User: One phenylalanine, sitting on a strand of the target, is met by several residues of a small designed binder at once. The target is a Hint domain-containing protein from Caldisericum exile, or perhaps one domain of it. Which changes in the binder suit that site? These are the two sequences.

Target sequence: MIDLKDKITFGEPVLDRFFNGYSPHEYLLVRFANKVGFITVSDLFSVVTKTSVPKATERMLSKAEDIWIKDIQDEMFVYSMNGFSKVVKIVRRRIYEPIYKIETEHHETIISKSHRFVKLINEEEVLTKAFELKEGDKVYTYSPNNPKIETVLKVQEIKPDFLHVYGVLTEDFGAFVNGIFGKSY

Starting binder sequence: MIEFSEESFRRFERDSRKYPFSPKRLRFLKEIAMAMVGDDPEKRKELERIFEAFLDAGGDEKKREKARKEFIRLMRRFFEERRRRRRRR

In silico complex, binder last:
């Protein structure tokens, strides 16, 4: 498995376009200013440059594709595989591919078709896309003490009631989003 | 010591007016909220009751509004209690 971090070079714009996106209603477990809470990806994007929230700079990557990026300047963290991981940037973009809902035994998340997850095959971690997940596949899910493994019960394309999707880049290239572990891109 | 965010509960209240949450979504948020309130058994019990009321309500707007009002009342009490404790210093 190729680590995308090793391919990233400073100033390369294609990386910013690789952020696949979650529905605006998906929740993150966040830590900022010595407080822990939950917030949707869309709310996090909306408030990141305002008072009592993380400082960030905003830039428009593409007007035609409606891609906006907030580069996080403060120490803000989201829960990931090995605990809280620092957030580097948050991307909002217009829907550009079908939207899927993934359900496990106890969790669900709504994301773009090609968003990548880690599935387990014979205890080996394999990178896979949302639409390629099937009933029976094993994925990592959130639990209060340690991440757990859950079985995918249903994967279905849905009709979105939203226009934009959101991506979150963390230092370890992943996060639990609505309780299911996904890659940043 | 890490404190839980009052803002998370305000956002939850607002979101609960916009959308009915699926049972899995509600259980996920409950799980996080329980972790955030720590080892206080009374707070955990009250918070559990409120989330179960939301689960029972489903799409029933009257039941959702009742649960919302109880949630607001509970949150005001939690945060007022926290402010008093900080003043003792």
């Amino acid at each position: 498995m190729i680590d995308l971090k090793d391919k990233i070079t400073f100033g390369e714009p294609v990386l910013d376009r690789f952020f696949n996106g979650y529905s605006p209603h998906e929740y993150l477990l966040v830590r900022f200013a010595n407080k822990v809470g939950f917030i949707t990806v869309s709310d996090l994007f909306s408030v990141v440059t305002k008072t009592s929230v993380p400082k960030a700079t905003e830039r428009m990557l593409s007007k035609a594709e409606d891609i906006w990026i907030k580069d996080i300047q403060d120490e803000m963290f989201v829960y990931s595989m090995n605990g809280f991981s620092k957030v580097v940037k948050i991307v909002r973009r217009r829907i550009y591919e079908p939207i899927y809902k993934i359900e496990t035994e106890h969790h669900e998340t709504i994301i773009s078709k090609s968003h990548r997850f880690v599935k387990l095959i014979n205890e080996e971690e394999v990178l896979t896309k949302a639409f390629e997940l099937k009933e029976g596949d094993k994925v990592y899910t959130y639990s209060p003490n340690n991440p757990k493994i859950e079985t995918v019960l249903k994967v279905q394309e849905i009709k979105p009631d939203f226009l934009h999707v959101y991506g979150v880049l963390t230092e370890d290239f992943g996060a639990f989003v609505n309780g299911i572990f996904g890659k940043s891109y | 010591m890490i404190e839980f965010s009052e803002e998370s509960f305000r956002r939850f209240e607002r979101d609960s007016r916009k959308y009915p949450f699926s049972p899995k979504r509600l259980r996920f948020l409950k799980e996080i909220a329980m972790a955030m309130v720590g080892d206080d058994p009374e707070k955990r019990k009250e918070l559990e009751r409120i989330f179960e009321a939301f689960l029972d309500a489903g799409g029933d707007e009257k039941k959702r509004e009742k649960a919302r009002k109880e949630f607001i009342r509970l949150m005001r009490r939690f945060f007022e209690e926290r402010r008093r404790r900080r003043r003792r210093r």

Model: That phenylalanine is the target's F38. The binder's helix 1 reaches it through S8 and F12, and its helix 2 through L29 and I32. Close by are the aromatic Y27 and Y142, the positive K35, and the negative D43, E103 and E108, so the site is both greasy and charged. Everything discussed here, structures and rankings alike, is computed; no binding has been measured.

User: Trial 1 makes two replacements: E to A at position 3 and I to V at position 32. In helix 1, E3 packs against the target's K35 and pairs backbone to backbone with N34 and V36. In helix 2, I32 packs on L29, F38 and Y142. What happens?

Model: The variant ranks far worse, so the starting design stays the running best. V32 keeps all three contacts, while A3 only grazes K35 and G37, and the backbone pairing is gone. Alanine has neither the charge nor the length of glutamate, which may matter beside K35, but the two replacements can't be separated.

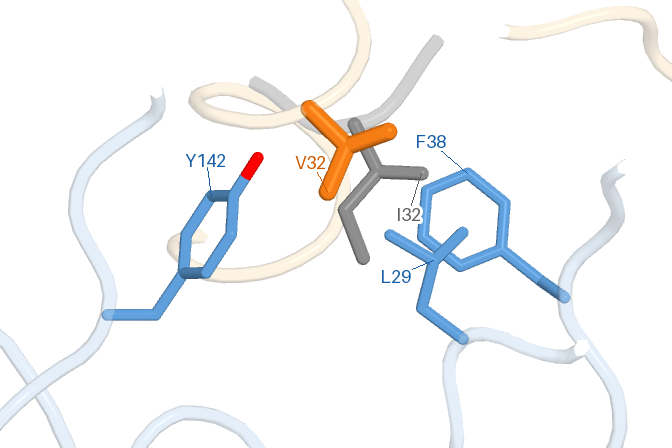
I to V at position 32, with the old side chain in gray, the new one in orange and the target's L29, F38 and Y142 in blue. The close-ups each come from a single predicted structure, whose polar contacts are dashed; the text counts only contacts that most of the models share.

User: Trial 2 puts D at position 3 instead, and changes M to W at position 36. M36, in helix 2, makes only slight contact with the target's V36. Does keeping the negative charge help?

Model: It ranks about the same as the running best, which is kept. D3 packs on K35 and forms a salt bridge with it, as opposite charges can, but the backbone hydrogen bonds to N34 and V36 disappear. W36 now packs on V36 and G37. Perhaps these gains and losses offset each other.

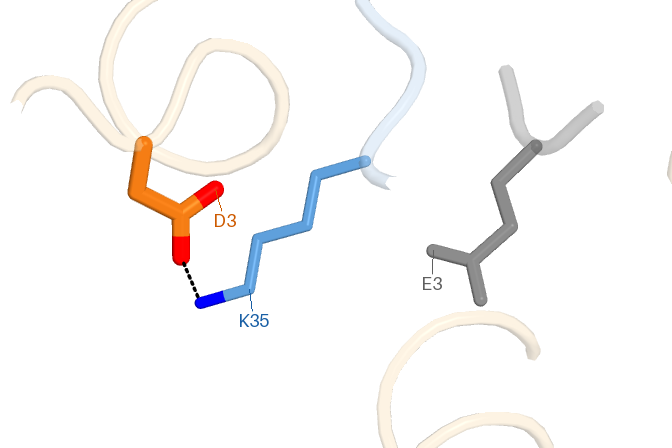
E to D at position 3 beside the target's K35, with the old binder laid onto the new pose.

User: Trial 3 has four replacements: S to L at position 5, D to R at 15, Y to R at 19 and L to V at 29. S5 has a backbone hydrogen bond with V36. D15 bonds to Y27 but lies near D43, another negative charge. Y19, in the loop after helix 1, packs on H25, and L29 packs on Y27 and F38.

Model: This one ranks better, and all four replacements carry forward in the new running best. R15 forms a salt bridge with D43 and hydrogen bonds to H25, T40 and S42. R19 still packs on H25, bonds to it, and adds a salt bridge with D161. L5 packs on F38, and V29 keeps both of its contacts. R14 gives up its own salt bridge with D43. Swapping a like charge for an opposite one near D43 is a plausible contributor, though the trial doesn't isolate it.

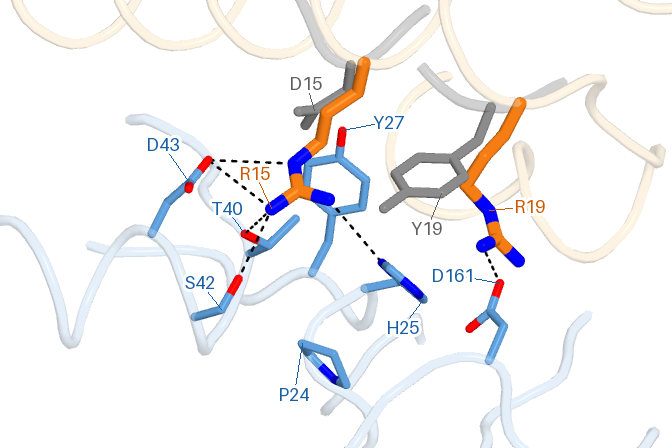
D to R at position 15 and Y to R at position 19, with the target's P24, H25, Y27, T40, S42, D43 and D161.

User: Trial 4 turns to helix 2, with R to N at position 27 and A to F at position 35. R27 packs on H106 and H107, and A35 packs on P144.

Model: The pair ranks worse and is dropped. N27 holds on to H106 and adds a hydrogen bond to its backbone, but leaves H107. F35, despite its size, has only marginal contact with Y142 and P144. The large ring may fit poorly there, although the loss can't be assigned to either replacement.

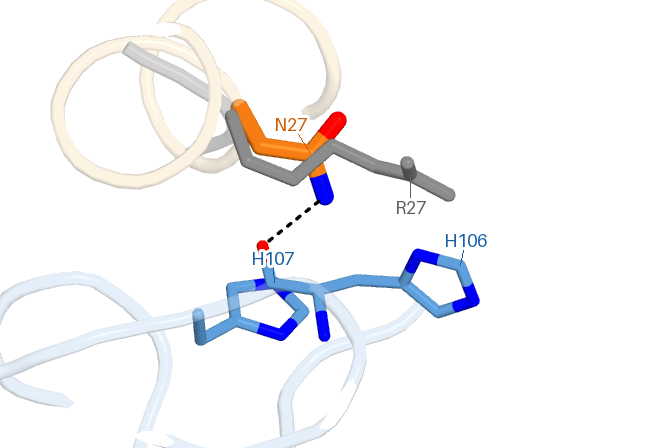
R to N at position 27, with the target's H106 and H107.

User: Trial 5 changes M to L at position 1 and R to S at position 19. M1 hardly meets N34 and K35. R19 has the packing and hydrogen bond to H25 and the salt bridge with D161. Is that arginine essential?

Model: Apparently not: the variant is predicted to bind about as well as the running best, which stays in place. S19 makes no lasting contact with the target, and neither does L1. F4 picks up F32, while E31 loses a hydrogen bond to H107. Serine is too short and uncharged to replace the arginine's contacts, so those contacts may add little to the prediction.

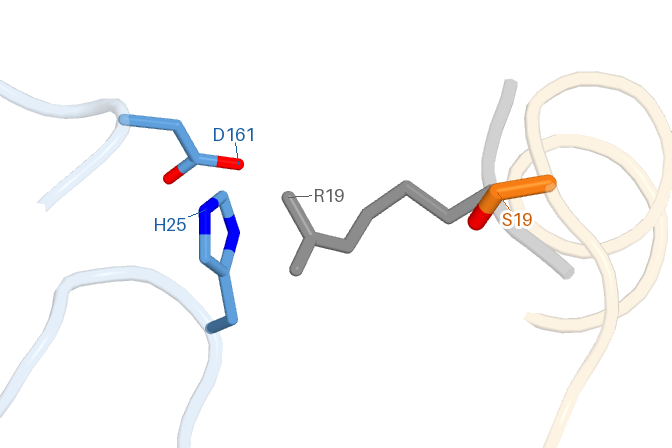
R to S at position 19, with the target's H25 and D161.

User: Trial 6 replaces F with Q at position 12 and E with D at position 31. F12 packs on F38 from helix 1. E31, in helix 2, bonds to H107 and packs on Y142.

Model: Binding is predicted to weaken greatly, and neither replacement is kept. Q12 leaves F38 and instead packs on and bonds to Y27. D31 stays on Y142 but loses H107. F4 also moves, from K35, V36 and G37 to F32. A polar side chain in place of an aromatic one beside F38 is a likely cost, with the shorter D31 as a possible second.

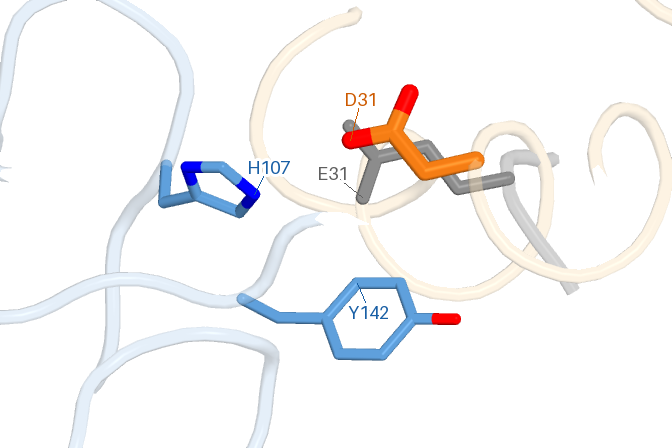
E to D at position 31, with the target's H107 and Y142.

User: Trial 7 is broader: F to L at position 4, K to D at 24, R to T at 25 and I to M at 32. F4 packs on V30, K35, V36 and G37. K24 forms a salt bridge with E103, bonds to the backbone of T104 and packs on H106, H107 and E108. R25 has salt bridges with E26 and E108, plus a hydrogen bond to the backbone of H25. I32 is still on L29, F38 and Y142.

Model: It ranks far worse, and the running best is unchanged. The model can't settle on a position for the binder, so there are no new contacts to interpret. D24 would bring a negative charge towards E103 and E108, a reasonable suspect, but four replacements came together.

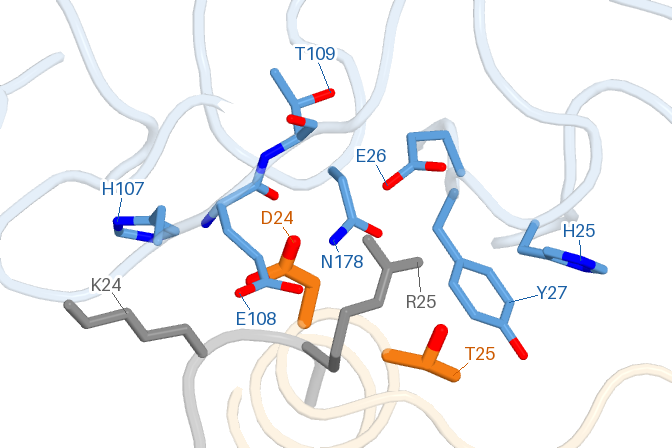
K to D at position 24 and R to T at position 25, laid onto the earlier design's pose, with the target's H25, E26, Y27, H107, E108, T109 and N178.

User: Trial 8 keeps R to T at position 25 and pairs it with I to A at position 32. The old contacts are the ones just described, so this gives up two salt bridges and a good deal of side chain.

Model: Even so, it ranks better, and T25 and A32 join the running best. T25 packs on Y27 and bonds to N178. A32 keeps F38 but drops L29 and Y142. Meanwhile F4 exchanges K35, V36 and G37 for F32, L44 and V47. More contact between nonpolar side chains around F4 may help, though how the two replacements share the gain is unknown.

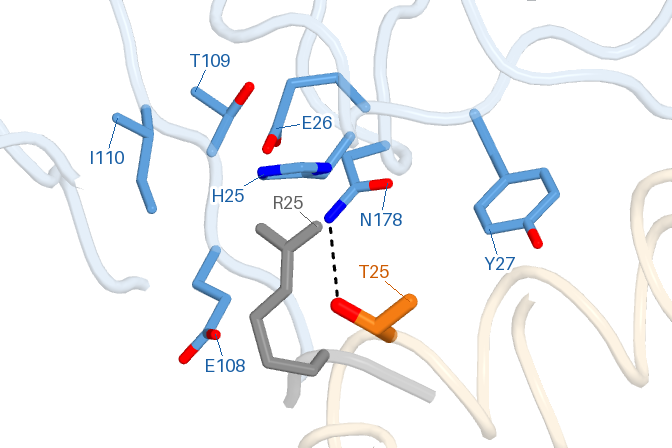
R to T at position 25, with the target's H25, E26, Y27, E108, T109, I110 and N178.

User: Trial 9 tests R to Q at position 15 and F to R at position 71. R15 has its salt bridge with D43, bonds to H25, T40, S42 and the backbone of P24, and packs on T40. F71, in helix 4, only brushes F38.

Model: The result ranks far worse, and both are discarded. Q15 retains just one hydrogen bond, to Y27, and R71 finds no stable partner. F4 also loses L44 and V47. Glutamine has no charge to offer D43, which probably hurts, but F71 changed as well.

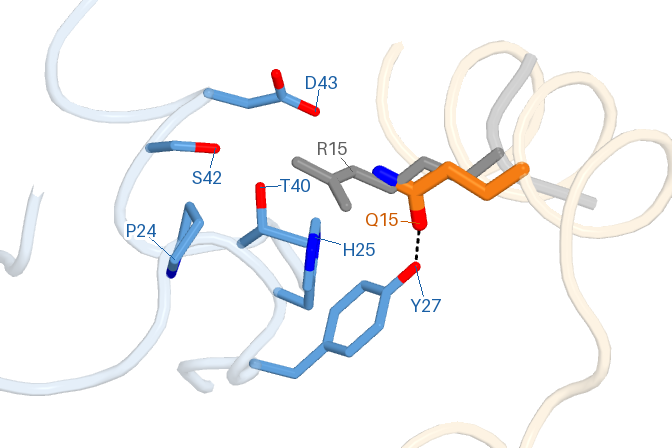
R to Q at position 15, with the target's P24, H25, Y27, T40, S42 and D43.

User: Trial 10 goes from S to H at position 8 and from K to Y at position 24. S8 packs on I39. K24 still has E103, the backbone of T104, and its packing on H106, H107 and E108. Could an aromatic ring do the lysine's job among the histidines?

Model: The prediction says no, by a wide margin: the pair ranks far worse and is left out. Y24 does keep the packing on H106, H107 and E108, but not the salt bridge or the bond to T104. H8 stays on I39. Tyrosine's lack of positive charge near E103 is the likeliest problem, with H8 not ruled out.

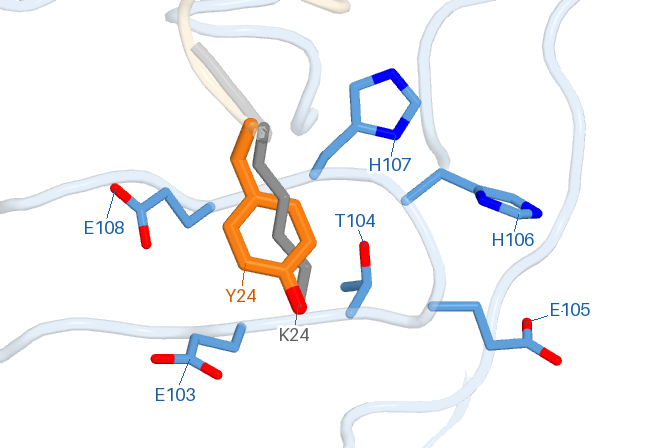
K to Y at position 24, with the target's E103, T104, E105, H106, H107 and E108.

User: Trial 11 combines R to E at position 27 with A to S at position 32. R27 now packs on H106 alone, and A32 packs on F38.

Model: Binding is predicted to be far weaker, so R27 and A32 remain. E27 loses its contact, S32 keeps F38, and R11 drops a hydrogen bond to S46. Serine does put a polar group beside F38, but such modest changes in contact don't really account for so large a drop.

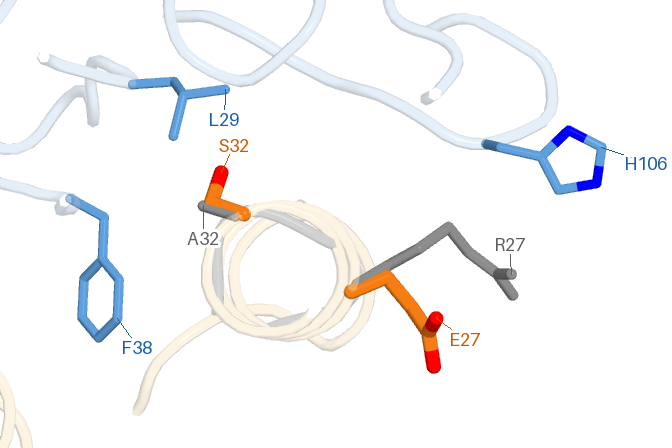
R to E at position 27 and A to S at position 32, with the target's L29, F38 and H106.

User: Trial 12 tries K to H at position 24 and F to A at position 28. K24's contacts are unchanged. F28, also in helix 2, packs on Y27, Y142, N178 and G179.

Model: It ranks far worse and is not carried on. No dependable placement emerges, so the new contacts are unknown. Alanine is much smaller than phenylalanine and has no ring to set against Y27 and Y142, a probable loss, but K24 was replaced too.

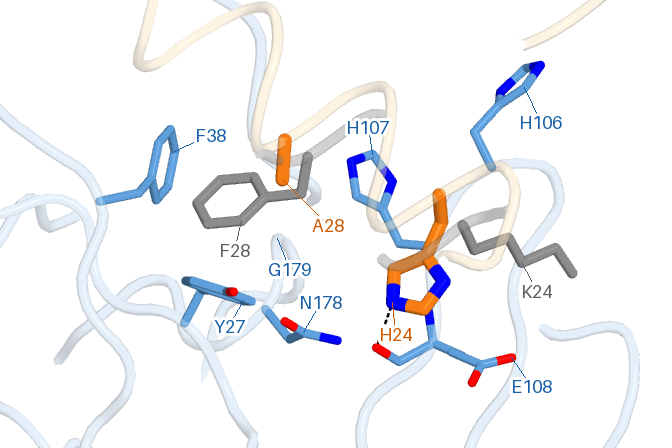
K to H at position 24 and F to A at position 28, with the target's Y27, F38, H106, H107, E108, N178 and G179.

User: Trial 13 replaces F with N at position 4, S with T at 8, R with I at 15 and F with E at 71. F4 now packs on V30, F32, I39, L44, V47 and P54. S8 is on I39, R15 has its salt bridge and hydrogen bonds, and F71 is at the fringe of F38.

Model: The four together rank far worse, and the running best survives intact. Again the predicted pose is too uncertain to read. N4 would be polar among nonpolar neighbors, and I15 would be uncharged near D43; either could contribute.

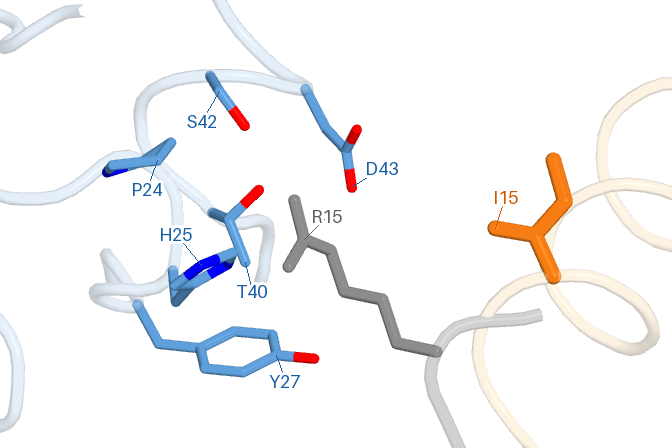
R to I at position 15, laid onto the earlier design's pose, with the target's P24, H25, Y27, T40, S42 and D43.

User: Trial 14 returns to two positions, with S to A at 8 and R to N at 27. S8 packs on I39 and R27 on H106.

Model: This pair ranks better, so A8 and N27 enter the running best. A8 remains on I39, and N27 bonds to the backbone of H106. F28 gains packing on H107, and E31 a hydrogen bond to it, while R15 loses its bond to the backbone of P24. Nonpolar alanine suits I39, but credit for the gain has to be shared. N27 also appeared in trial 4, which ranked worse alongside F35.

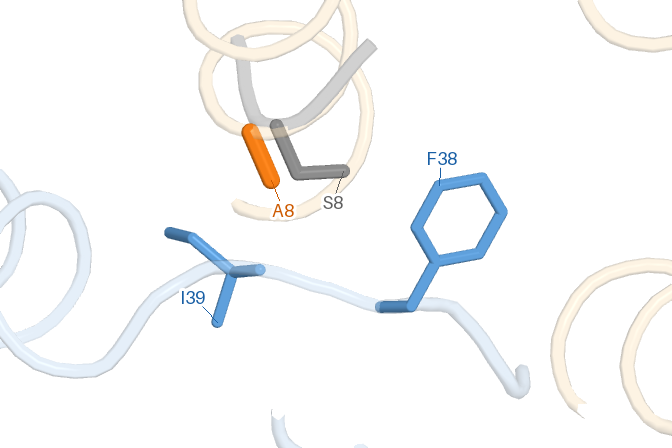
S to A at position 8, with the target's F38 and I39.

User: Trial 15 changes F to K at position 28 and V to A at position 29. F28 touches Y27, L28, H107, Y142, N178 and G179, and V29 packs on Y27 and F38.

Model: The outcome is a large predicted loss, and both old residues stay. The binder has no reliable predicted placement. Lysine would put a charge where an aromatic ring had packed on Y27 and Y142, a likely penalty, though the smaller A29 may add to it.

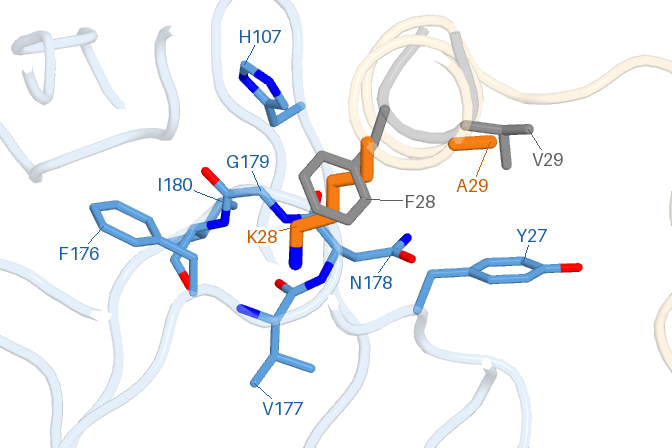
F to K at position 28 and V to A at position 29, laid onto the earlier design's pose, with the target's Y27, H107, F176, V177, N178, G179 and I180.

User: Trial 16 replaces F with Q at position 4, R with Y at 11, R with E at 19 and F with E at 28. F4 packs on F32, I39, L44, V47, P54 and M76. R11, in helix 1, has a salt bridge with D43, a hydrogen bond to S46 and packing on V47, with K50 nearby. R19 pairs with D161, and F28 is as before.

Model: It ranks far worse, and none of the four is adopted. The model offers no trustworthy pose. Two aromatic residues become polar or charged and two positive charges vanish, so several losses are plausible and none can be singled out.

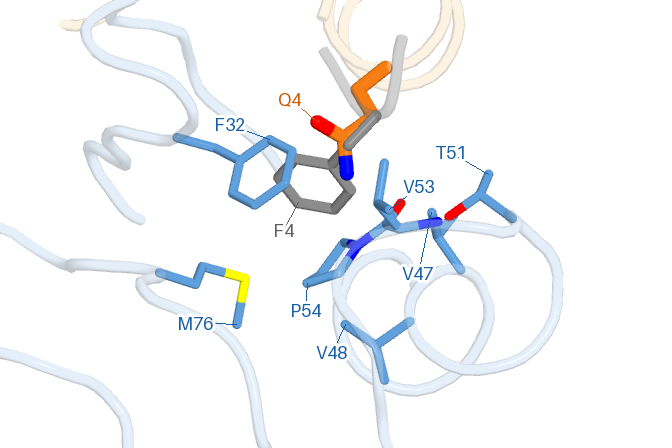
F to Q at position 4, laid onto the earlier design's pose, with the target's F32, V47, V48, T51, V53, P54 and M76.

User: Trial 17 has E to I at position 7 and M to F at position 36. E7 packs on V47 and T51 from helix 1, and M36 packs on V36.

Model: Despite adding nonpolar bulk, the variant ranks far worse, and E7 and M36 stay. I7 and F36 have only faint contact with V47 and V36. F4 loses V47 and M76 while gaining V30, and L5 loses K35. The weaker packing around F4 may matter, but the contacts explain only part of the drop.

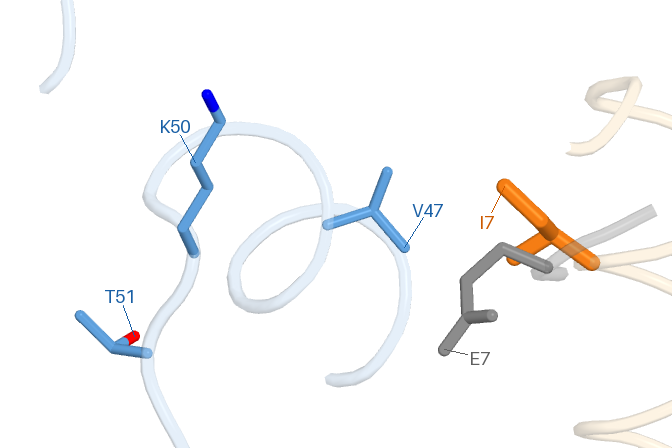
E to I at position 7, with the target's V47, K50 and T51.

User: Trial 18 changes M to G at position 1 and K to F at position 43, in helix 3. Neither old residue has a lasting contact with the target.

Model: It ranks better, and G1 and F43 become part of the running best. G1 lightly touches F32, A33 and V53, and F43 touches nothing on the target. M36 gains packing on G37 and F38, while E7 loses T51. These small shifts don't clearly explain the improvement.

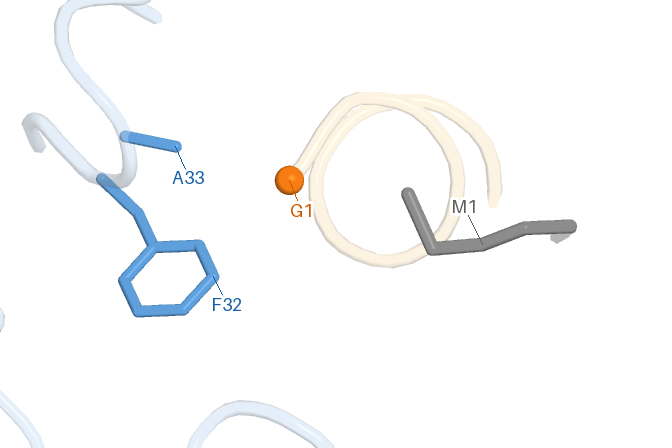
M to G at position 1, with the old binder laid onto the new pose and the target's F32 and A33.

User: Which design comes out on top, and how does it compare with the start?

Model: The design from trial 18 is the overall best. It ranks far better than the start, with a confidently predicted interface, and combines the replacements from trials 3, 8, 14 and 18.

Best binder sequence: GIEFLEEAFRRFERRSRKRPFSPKTLNFVKEAAMAMVGDDPEFRKELERIFEAFLDAGGDEKKREKARKEFIRLMRRFFEERRRRRRRR

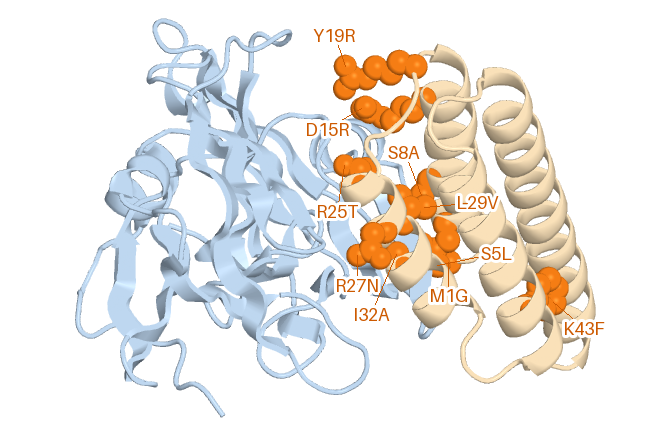
The whole complex, with the target in pale blue, the binder in pale orange and the side chains that differ from the start as orange spheres.

User: What does this target seem to want from a binder?

Model: Every trial combined replacements, so these are leanings of the predictions, not proven rules for single positions. They favor large aromatic residues at 4, 12 and 28: F4 among F32, L44, V47, P54 and M76, F12 on Y27 and F38, and F28 against Y27, H107 and Y142. Every trial that replaced one of them ranked far worse, including the one with leucine at 4.

Positive charge is favored at 24, facing E103 and E108, and at 15, facing D43. D, Y and H at 24, and Q and I at 15, all appeared in variants that ranked far worse. R11 also pairs with D43, but its one replacement came amid three others. At 19, arginine looks optional, since serine appeared in a variant that ranked about the same.

Small residues fit in places. A8 on I39, T25 beside Y27 and N178, and A32 on F38 all belong to the best design, whereas H or T at 8, and V, M or S at 32, appeared only in far worse variants. N27 has a mixed record, worse in one pairing and better in another, while E27 appeared only in a large loss.

The main things to avoid are polar or charged side chains in place of the aromatic ones, and negative charge facing D43, E103 or E108. Extra bulk is no sure gain either: F35 and F36 both came with losses, and W36 with no real change. A useful habit is to ask what each target residue offers, then match its charge or its greasiness before adding size.